# Nanobody variants against a Clostridium MarR family regulator

The target is a MarR family DNA-binding transcriptional regulator from Clostridium.

Target sequence: MREIEQNYGESLYGIFHQVIKLNFHRAHQLLEKIGLHPGQAHLLGVIGHEEGISQNQLAKVLNIKPATVTGMIKKLEKAGFIKRKVDEADQRVMRVYTTEIGKELSLELKSYYNGIKKECFKNFTEDELVIFRRLLMQMKSNLEEITNKNLDNCND

Starting nanobody, numbered sequentially along the chain: EVQLVESGGGLVQPGRSLTLSCAASGFTSPPNTMGWYRQAPGKQRELVAAISGDDTYLADSVKGRFTISRDNAKNSIYLQMNSLRPEDTALYYCARLVLITLDNPKYYWGQGTQVTVSS

Structure prediction before any mutation:
């Protein structure tokens, strides 16, 4: 007996995919109101958590190309949210810091993400949250293993 | 009609405490992020503390001595200042950051309340 393709949205994988899309949409709604791209928000959050992180380390943490990080940094610097300083010990290393306005923006972004978290987990019981965390951690581990294999086997 | 009104400043001896309050009115939605700035004579205005939701920031110079809190029912934030030092002497401003665009942040500022710590 053949399952109907129109039930994909009700399958476990289909629902997971829809949750991911809705979560990104919600994040875009909040960030678009202030003119901030999600990548820029993530970058500022990382800098705020680790003041003085180097540009190279930042590219690795975000898993994106160094040229892309440089472009994001320049936009945030021009907007006055971050500043760059050459490392005193190694002048080839550029370190990035938040400005005072950048610290306030970073705090507001943290509050936005906490708000999305509350919306997503509304009406969950505490026991359901515990189980869900464990299941999500397993999915994360499975995907990391497969993704790391592909990076290690890159022949092109 | 948007207003931020500070209160609680004054003259105190070193080691004493003050509580500053800031009442917000005229905003169409509850303020998400609000903060306290201070400006000493001849110096630049600096961020002292900020609160957004349940998350807080405190400048290194005041960590362990100051705390920031919010009462959403009163649309107010508070700065509890303990173990005050002469270096804390400044005009303290309540501020709300509103980002219209990345390149055009807008602050709403209060009038300021003077804190003087004198031996």
């Amino acid at each position: 007996m053949r399952e109907i393709e129109q039930n994909y949205g009700e399958s476990l994988y289909g629902i997971f995919h829809q949750v991911i899309k809705l979560n990104f949409h919600r994040a875009h709604q909040l960030l678009e109101k202030i003119g901030l791209h999600p990548g820029q928000a993530h970058l500022l959050g990382v800098i705020g958590h680790e003041e003085g992180i180097s540009q190279n380390q930042l590219a690795k943490v975000l898993n994106i190309k160094p040229a892309t990080v440089t472009g994001m940094i320049k936009k945030l610097e021009k907007a006055g949210f971050i500043k760059r300083k050459v490392d005193e010990a190694d002048q080839r290393v550029m370190r990035v810091y938040t400005t005072e306005i950048g610290k306030e923006l970073s705090l507001e972004l943290k509050s936005y993400y906490n708000g999305i978290k509350k919306e997503c987990f509304k009406n969950f019981t505490e026991d359901e949250l515990v189980i869900f965390r464990r299941l999500l951690m397993q999915m994360k581990s499975n995907l990391e293993e497969i993704t790391n294999k592909n990076l290690d086997n890159c022949n092109d | 009609e948007v207003q931020l009104v500070e209160s609680g400043g004054g003259l105190v001896q070193p080691g004493r405490s003050l509580t500053l309050s800031c009442a917000a009115s005229g905003f169409t939605s509850p303020p998400n992020t609000m903060g306290w700035y201070r400006q000493a004579p001849g110096k630049q205005r600096e961020l002292v503390a900020a609160i957004s939701g349940d998350d807080t920031y405190l400048a290194d110079s005041v960590k362990g001595r100051f705390t920031i809190s919010r009462d959403n029912a009163k649309n107010s934030i508070y700065l509890q200042m303990n173990s005050l030092r002469p270096e804390d002497t400044a005009l303290y401003y309540c501020a709300r950051l509103v980002l219209i665009t990345l390149d055009n942040p807008k602050y709403y500022w209060g009038q300021g309340t003077q804190v003087t710590v004198s031996s």

All structures and outcomes described here are computed predictions, and none has been measured experimentally.

## 1. I51T

In the starting nanobody, which serves as the first parent sequence, I51 of CDR2 only grazes target L107. Predicted affinity is essentially unchanged with I51T. Threonine keeps the same marginal contact, suggesting that the interface gains little from isoleucine's extra hydrophobic bulk. The mutation is not carried forward.

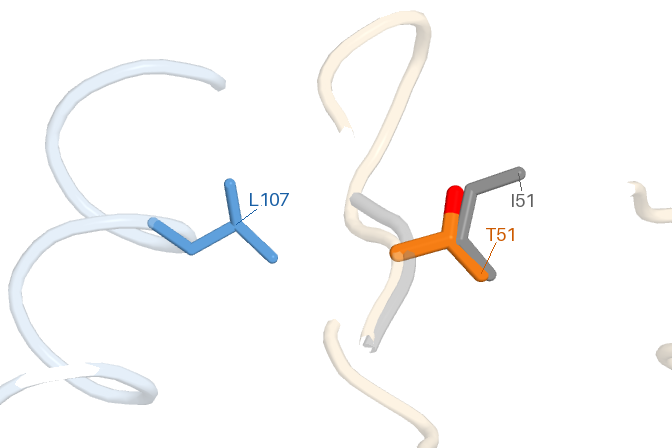
I51T beside target L107, with the old side chain in gray, the new one in orange and target residues in blue. In every panel, a dashed line is a polar contact in that particular model; only those that persist from model to model count as bonds in the text.

## 2. D103Y

D103Y replaces a CDR3 aspartate that lightly touches target A79. The variant comes out level in the prediction. The tyrosine lies against target K78 and A79, but binder L102 loses target G35 and binder Y107 loses its packing on target E104. Gains and losses may cancel, and the parent sequence stays.

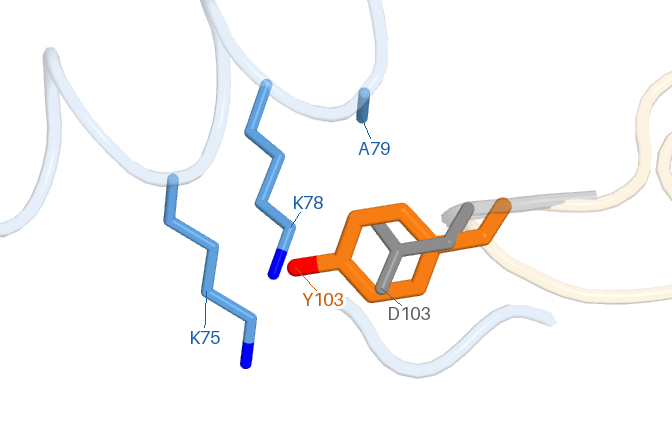
D103Y with target K75, K78 and A79.

## 3. I100W

I100W enlarges a CDR3 residue that has no steady contact with the target. The modelled interface neither improves nor deteriorates. Tryptophan merely brushes target K33 and I34, probably burying too little of its ring to matter. I100 is retained.

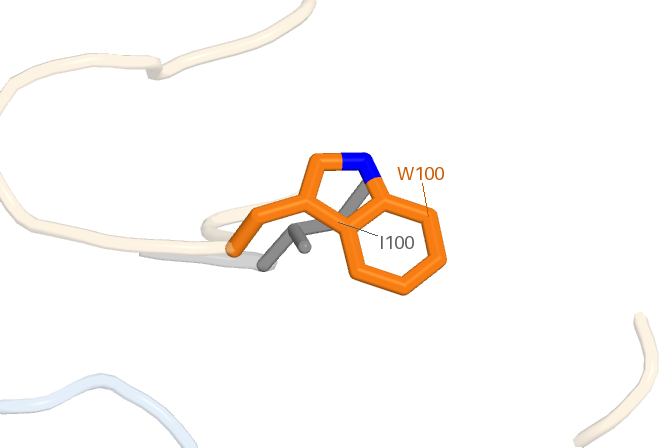
I100W, with no target residue near enough to be drawn.

## 4. Y57F/L102N

Y57 in CDR2 rests on target K103 and L107, while L102 in CDR3 sits against target G35, L36 and F81. Y57F/L102N is expected to reduce affinity and is dropped. The variant cannot be placed reliably on the target, so its contacts are unknown. A polar amide may suit the hydrophobic patch poorly, but loss of the tyrosine hydroxyl could also contribute.

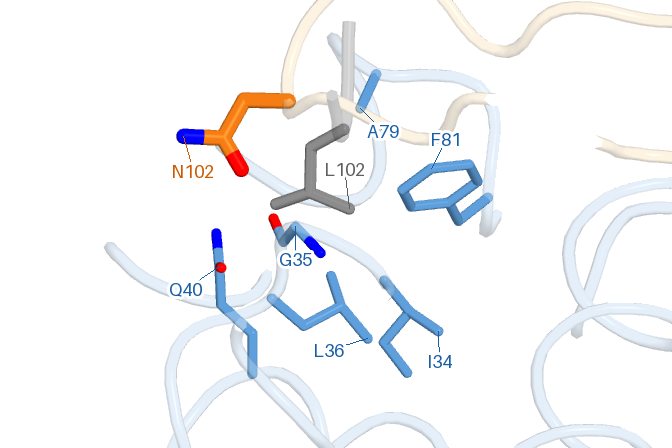
L102N with target I34, G35, L36, Q40, A79 and F81.

## 5. P31F/I100R

Neither P31 in CDR1 nor I100 in CDR3 holds a steady contact with the target. With P31F/I100R, predicted affinity increases greatly, and the variant becomes the parent sequence.

F31 packs against target L105 and E108, while R100 only skims target K33 and I34. Target E108 also gains hydrogen bonds from binder S52 and the backbone of binder N32 and T33. Replacing proline plausibly supplies a hydrophobic anchor and lets CDR1 present its backbone to the carboxylate, although neither mutation is tested alone.

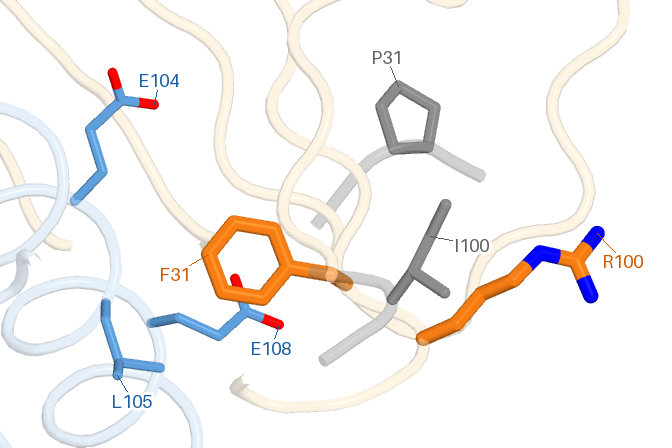
P31F/I100R with target E104, L105 and E108, the old binder superimposed on the new pose.

## 6. L99E/L102D

L99E/L102D makes two CDR3 leucines acidic. L99 contacts target F81 and L105, and L102 contacts target G35, L36 and F81 while sharing a backbone hydrogen bond with target I34. The modelled interface deteriorates, so both leucines stay. Neither new residue maintains a target contact, consistent with the cost of burying charge on a nonpolar surface. Their separate effects are unresolved.

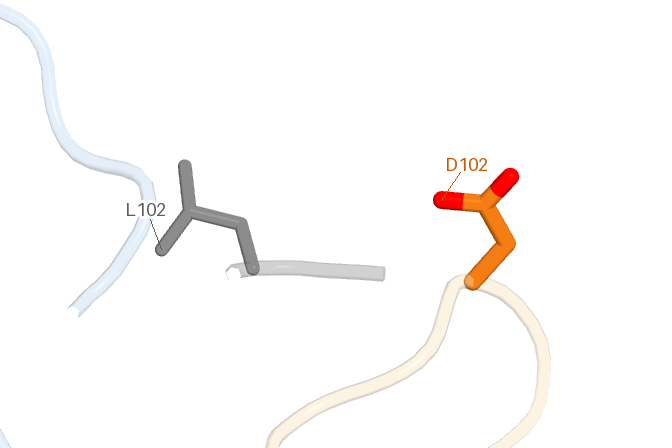
L102D, with the old binder superimposed on the new pose and no target residue close enough to show.

## 7. Y107K

Y107 in CDR3 lies against target I101 and E104 and hydrogen-bonds to the latter. Y107K comes out ahead in the prediction and joins the parent sequence. The lysine forms a salt bridge with target E104, and binder Y37 and P105 gain packing on target E104 and I101, respectively. Charge complementarity is the likely benefit, apparently outweighing the contacts that binder L102 loses with target I34 and G35.

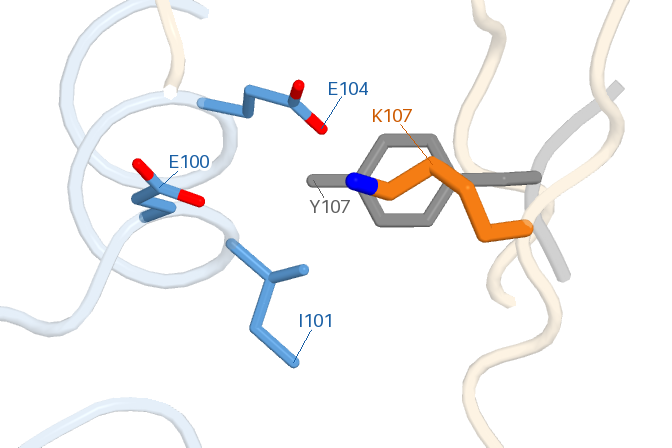
Y107K with target E100, I101 and E104.

## 8. N32Y/I51H

N32 in CDR1 hydrogen-bonds through its backbone to target E108, and I51 in CDR2 grazes target L107. Predicted affinity decreases sharply with N32Y/I51H, and the parent sequence stands. Y32 lacks the backbone bond, H51 remains marginal, and binder F31 no longer packs against target L105. The pair may disturb the seating of CDR1, though either mutation could be responsible.

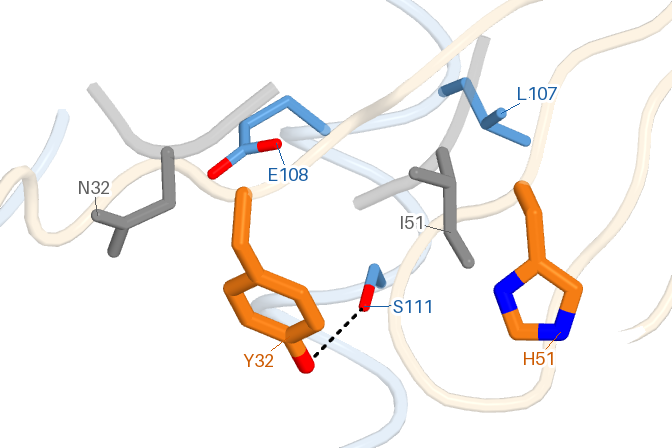
N32Y/I51H with target L107, E108 and S111.

## 9. L97N

L97N alters a CDR3 leucine that makes only glancing contact with target F81, I101 and E104. The variant comes out far behind in the prediction and is discarded. Asparagine gains a hydrogen bond to target E104, but binder T33 and S52 lose theirs to target E108, and binder F31 leaves target L105. The leucine may support the surrounding loops, which would make it more important than its light contacts suggest.

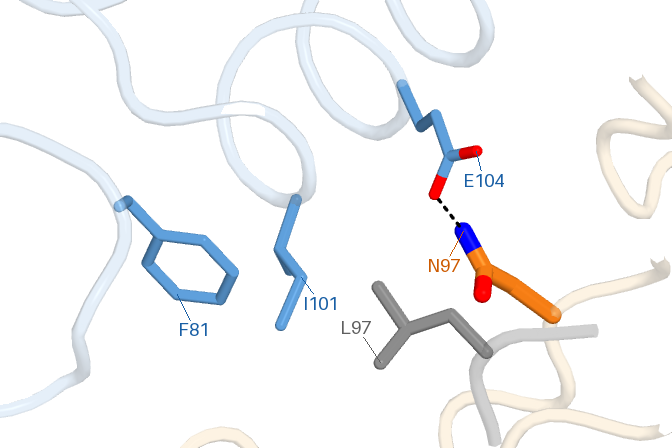
L97N with target F81, I101 and E104.

## 10. F31W/L102T

Binder F31 sits against target I34, L105 and E108, and binder L102 against target L36, L76 and F81. The modelled interface deteriorates with F31W/L102T, and neither mutation is kept. W31 contacts target Y112 instead, while T102 only brushes target K33. Tryptophan may be too large for its site and threonine too short and polar for its own, but the variant does not separate these possibilities.

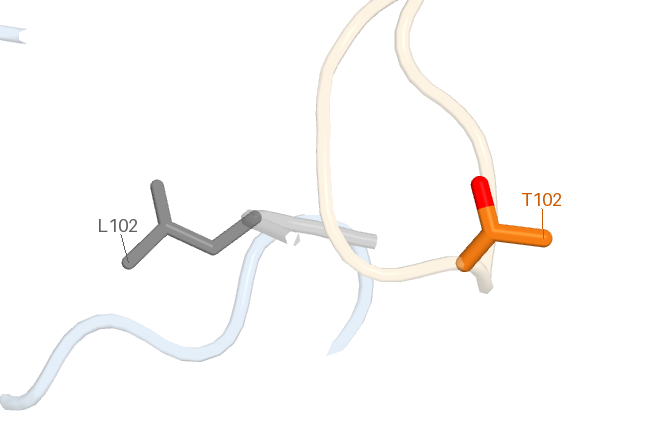
L102T, with the old binder overlaid on the new pose and no target residue within drawing range.

## 11. L99F

L99F puts an aromatic ring in place of a CDR3 leucine resting on target F81. It is expected to reduce affinity, so L99 remains. Phenylalanine keeps that contact and adds target L105, while binder P105 loses target I101. These contacts do not clearly explain the decline.

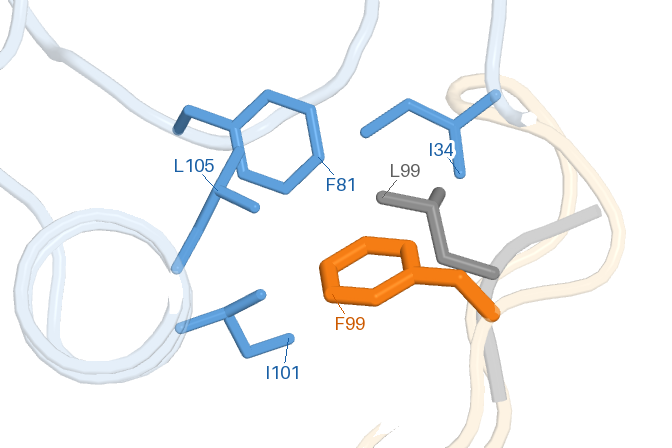
L99F with target I34, F81, I101 and L105.

## 12. L97R

L97R introduces a long, positive side chain where the CDR3 leucine skirts target F81, I101 and E104. A large decrease in predicted affinity follows, and the parent sequence is unchanged. No dependable bound arrangement emerges. Together with L97N, this suggests that the position needs a compact hydrophobic residue despite the nearby glutamate.

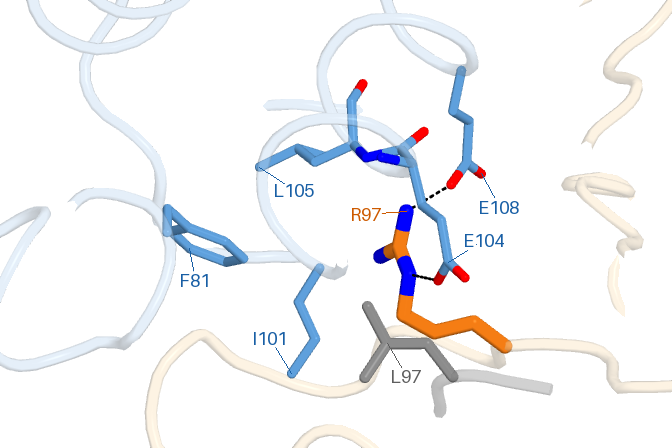
L97R with target F81, I101, E104, L105 and E108.

## 13. F31Y/L99F

Binder F31 contacts target I34, L105 and E108, and binder L99 contacts target F81. F31Y/L99F comes out behind in the prediction and is not adopted.

Y31 shifts to target S111 and Y112, and F99 spreads across target I34, F81, E104, L105 and E108. Binder N32 and S52 lose their hydrogen bonds to target E108. The shift resembles that of W31 and may reflect a site sized for phenylalanine. However, L99F is unfavorable alone, so the cost of F31Y is uncertain.

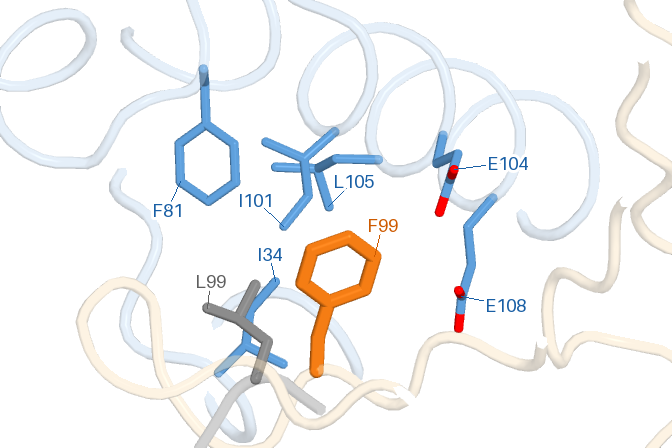
L99F in the double variant, with target I34, F81, I101, E104, L105 and E108.

## 14. G53Y

G53Y adds a side chain to a CDR2 glycine that scarcely reaches target S111. The mutation is expected to enhance affinity and enters the parent sequence. Y53 and binder D55 both pack against target S111, and binder S52 gains a hydrogen bond to it. The ring probably fills unused space and settles CDR2 against this helix.

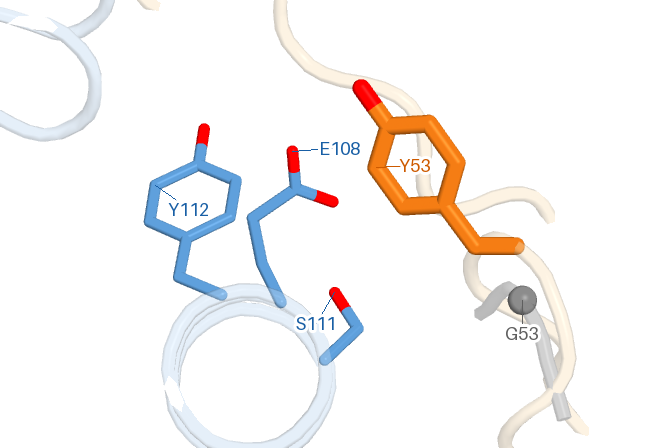
G53Y with target E108, S111 and Y112.

## 15. A50W

A50 in CDR2 makes faint contact with target L107. With A50W, the modelled interface deteriorates severely, and alanine is kept. The variant has no reliable placement on the target. One possible explanation is that tryptophan cannot fit between the nanobody and the helix.

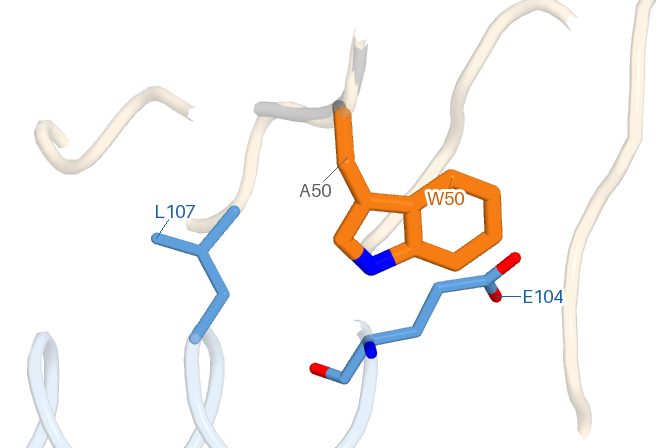
A50W with target E104 and L107, the variant superimposed on the pose of the parent sequence.

## 16. P105V

P105V replaces a CDR3 proline lying against target F81. Predicted affinity stays about the same. Valine preserves the contact, suggesting that either small nonpolar residue serves here. The parent sequence keeps P105.

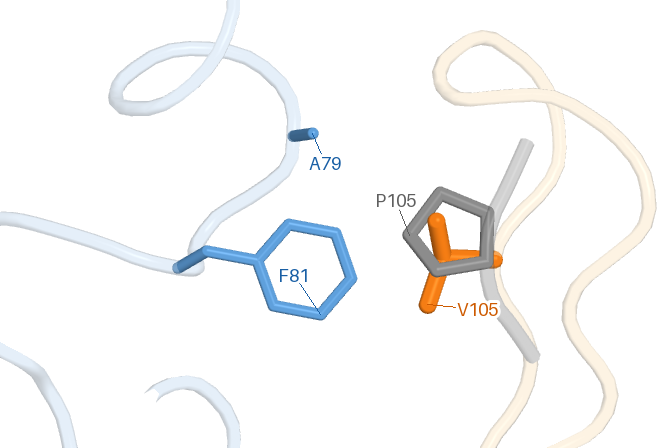
P105V with target A79 and F81.

## Final design and what the predictions favor

The best design carries P31F/G53Y/I100R/Y107K. It comes out far ahead of the starting nanobody in the prediction, with a confidently modelled interface.

Final sequence: EVQLVESGGGLVQPGRSLTLSCAASGFTSPFNTMGWYRQAPGKQRELVAAISYDDTYLADSVKGRFTISRDNAKNSIYLQMNSLRPEDTALYYCARLVLRTLDNPKKYWGQGTQVTVSS

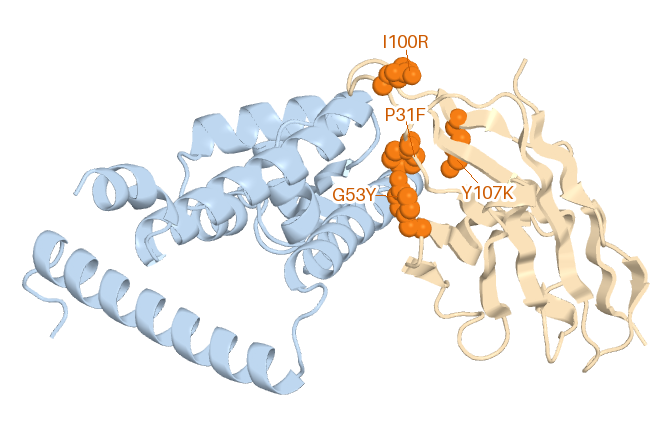
The final complex, with the target in pale blue, the binder in pale orange and side chains that differ from the start as orange spheres.

The predictions favor a binder that satisfies the glutamates along the target helix spanning E100 to N114. Target E100 hydrogen-bonds to the backbone of binder L47, target E104 pairs with binder Y37 and a positive K107, and target E108 bonds to binder S52 and the backbone of N32 and T33. Farther along, an aromatic residue at binder position 53 is preferred to glycine against target S111.

On the neighboring nonpolar surface, the predictions favor phenylalanine at binder position 31 against target I34 and L105, and leucines at binder positions 97, 99 and 102 around target F81. The evidence for positions 31 and 102 comes only from paired mutations. Binder positions 51, 100, 103 and 105 tolerate the single mutations tried.

The predictions disfavor polar or charged replacements for those leucines, added bulk at binder positions 50 and 99, and changes that cost hydrogen bonds to target E108, even when new contacts form elsewhere.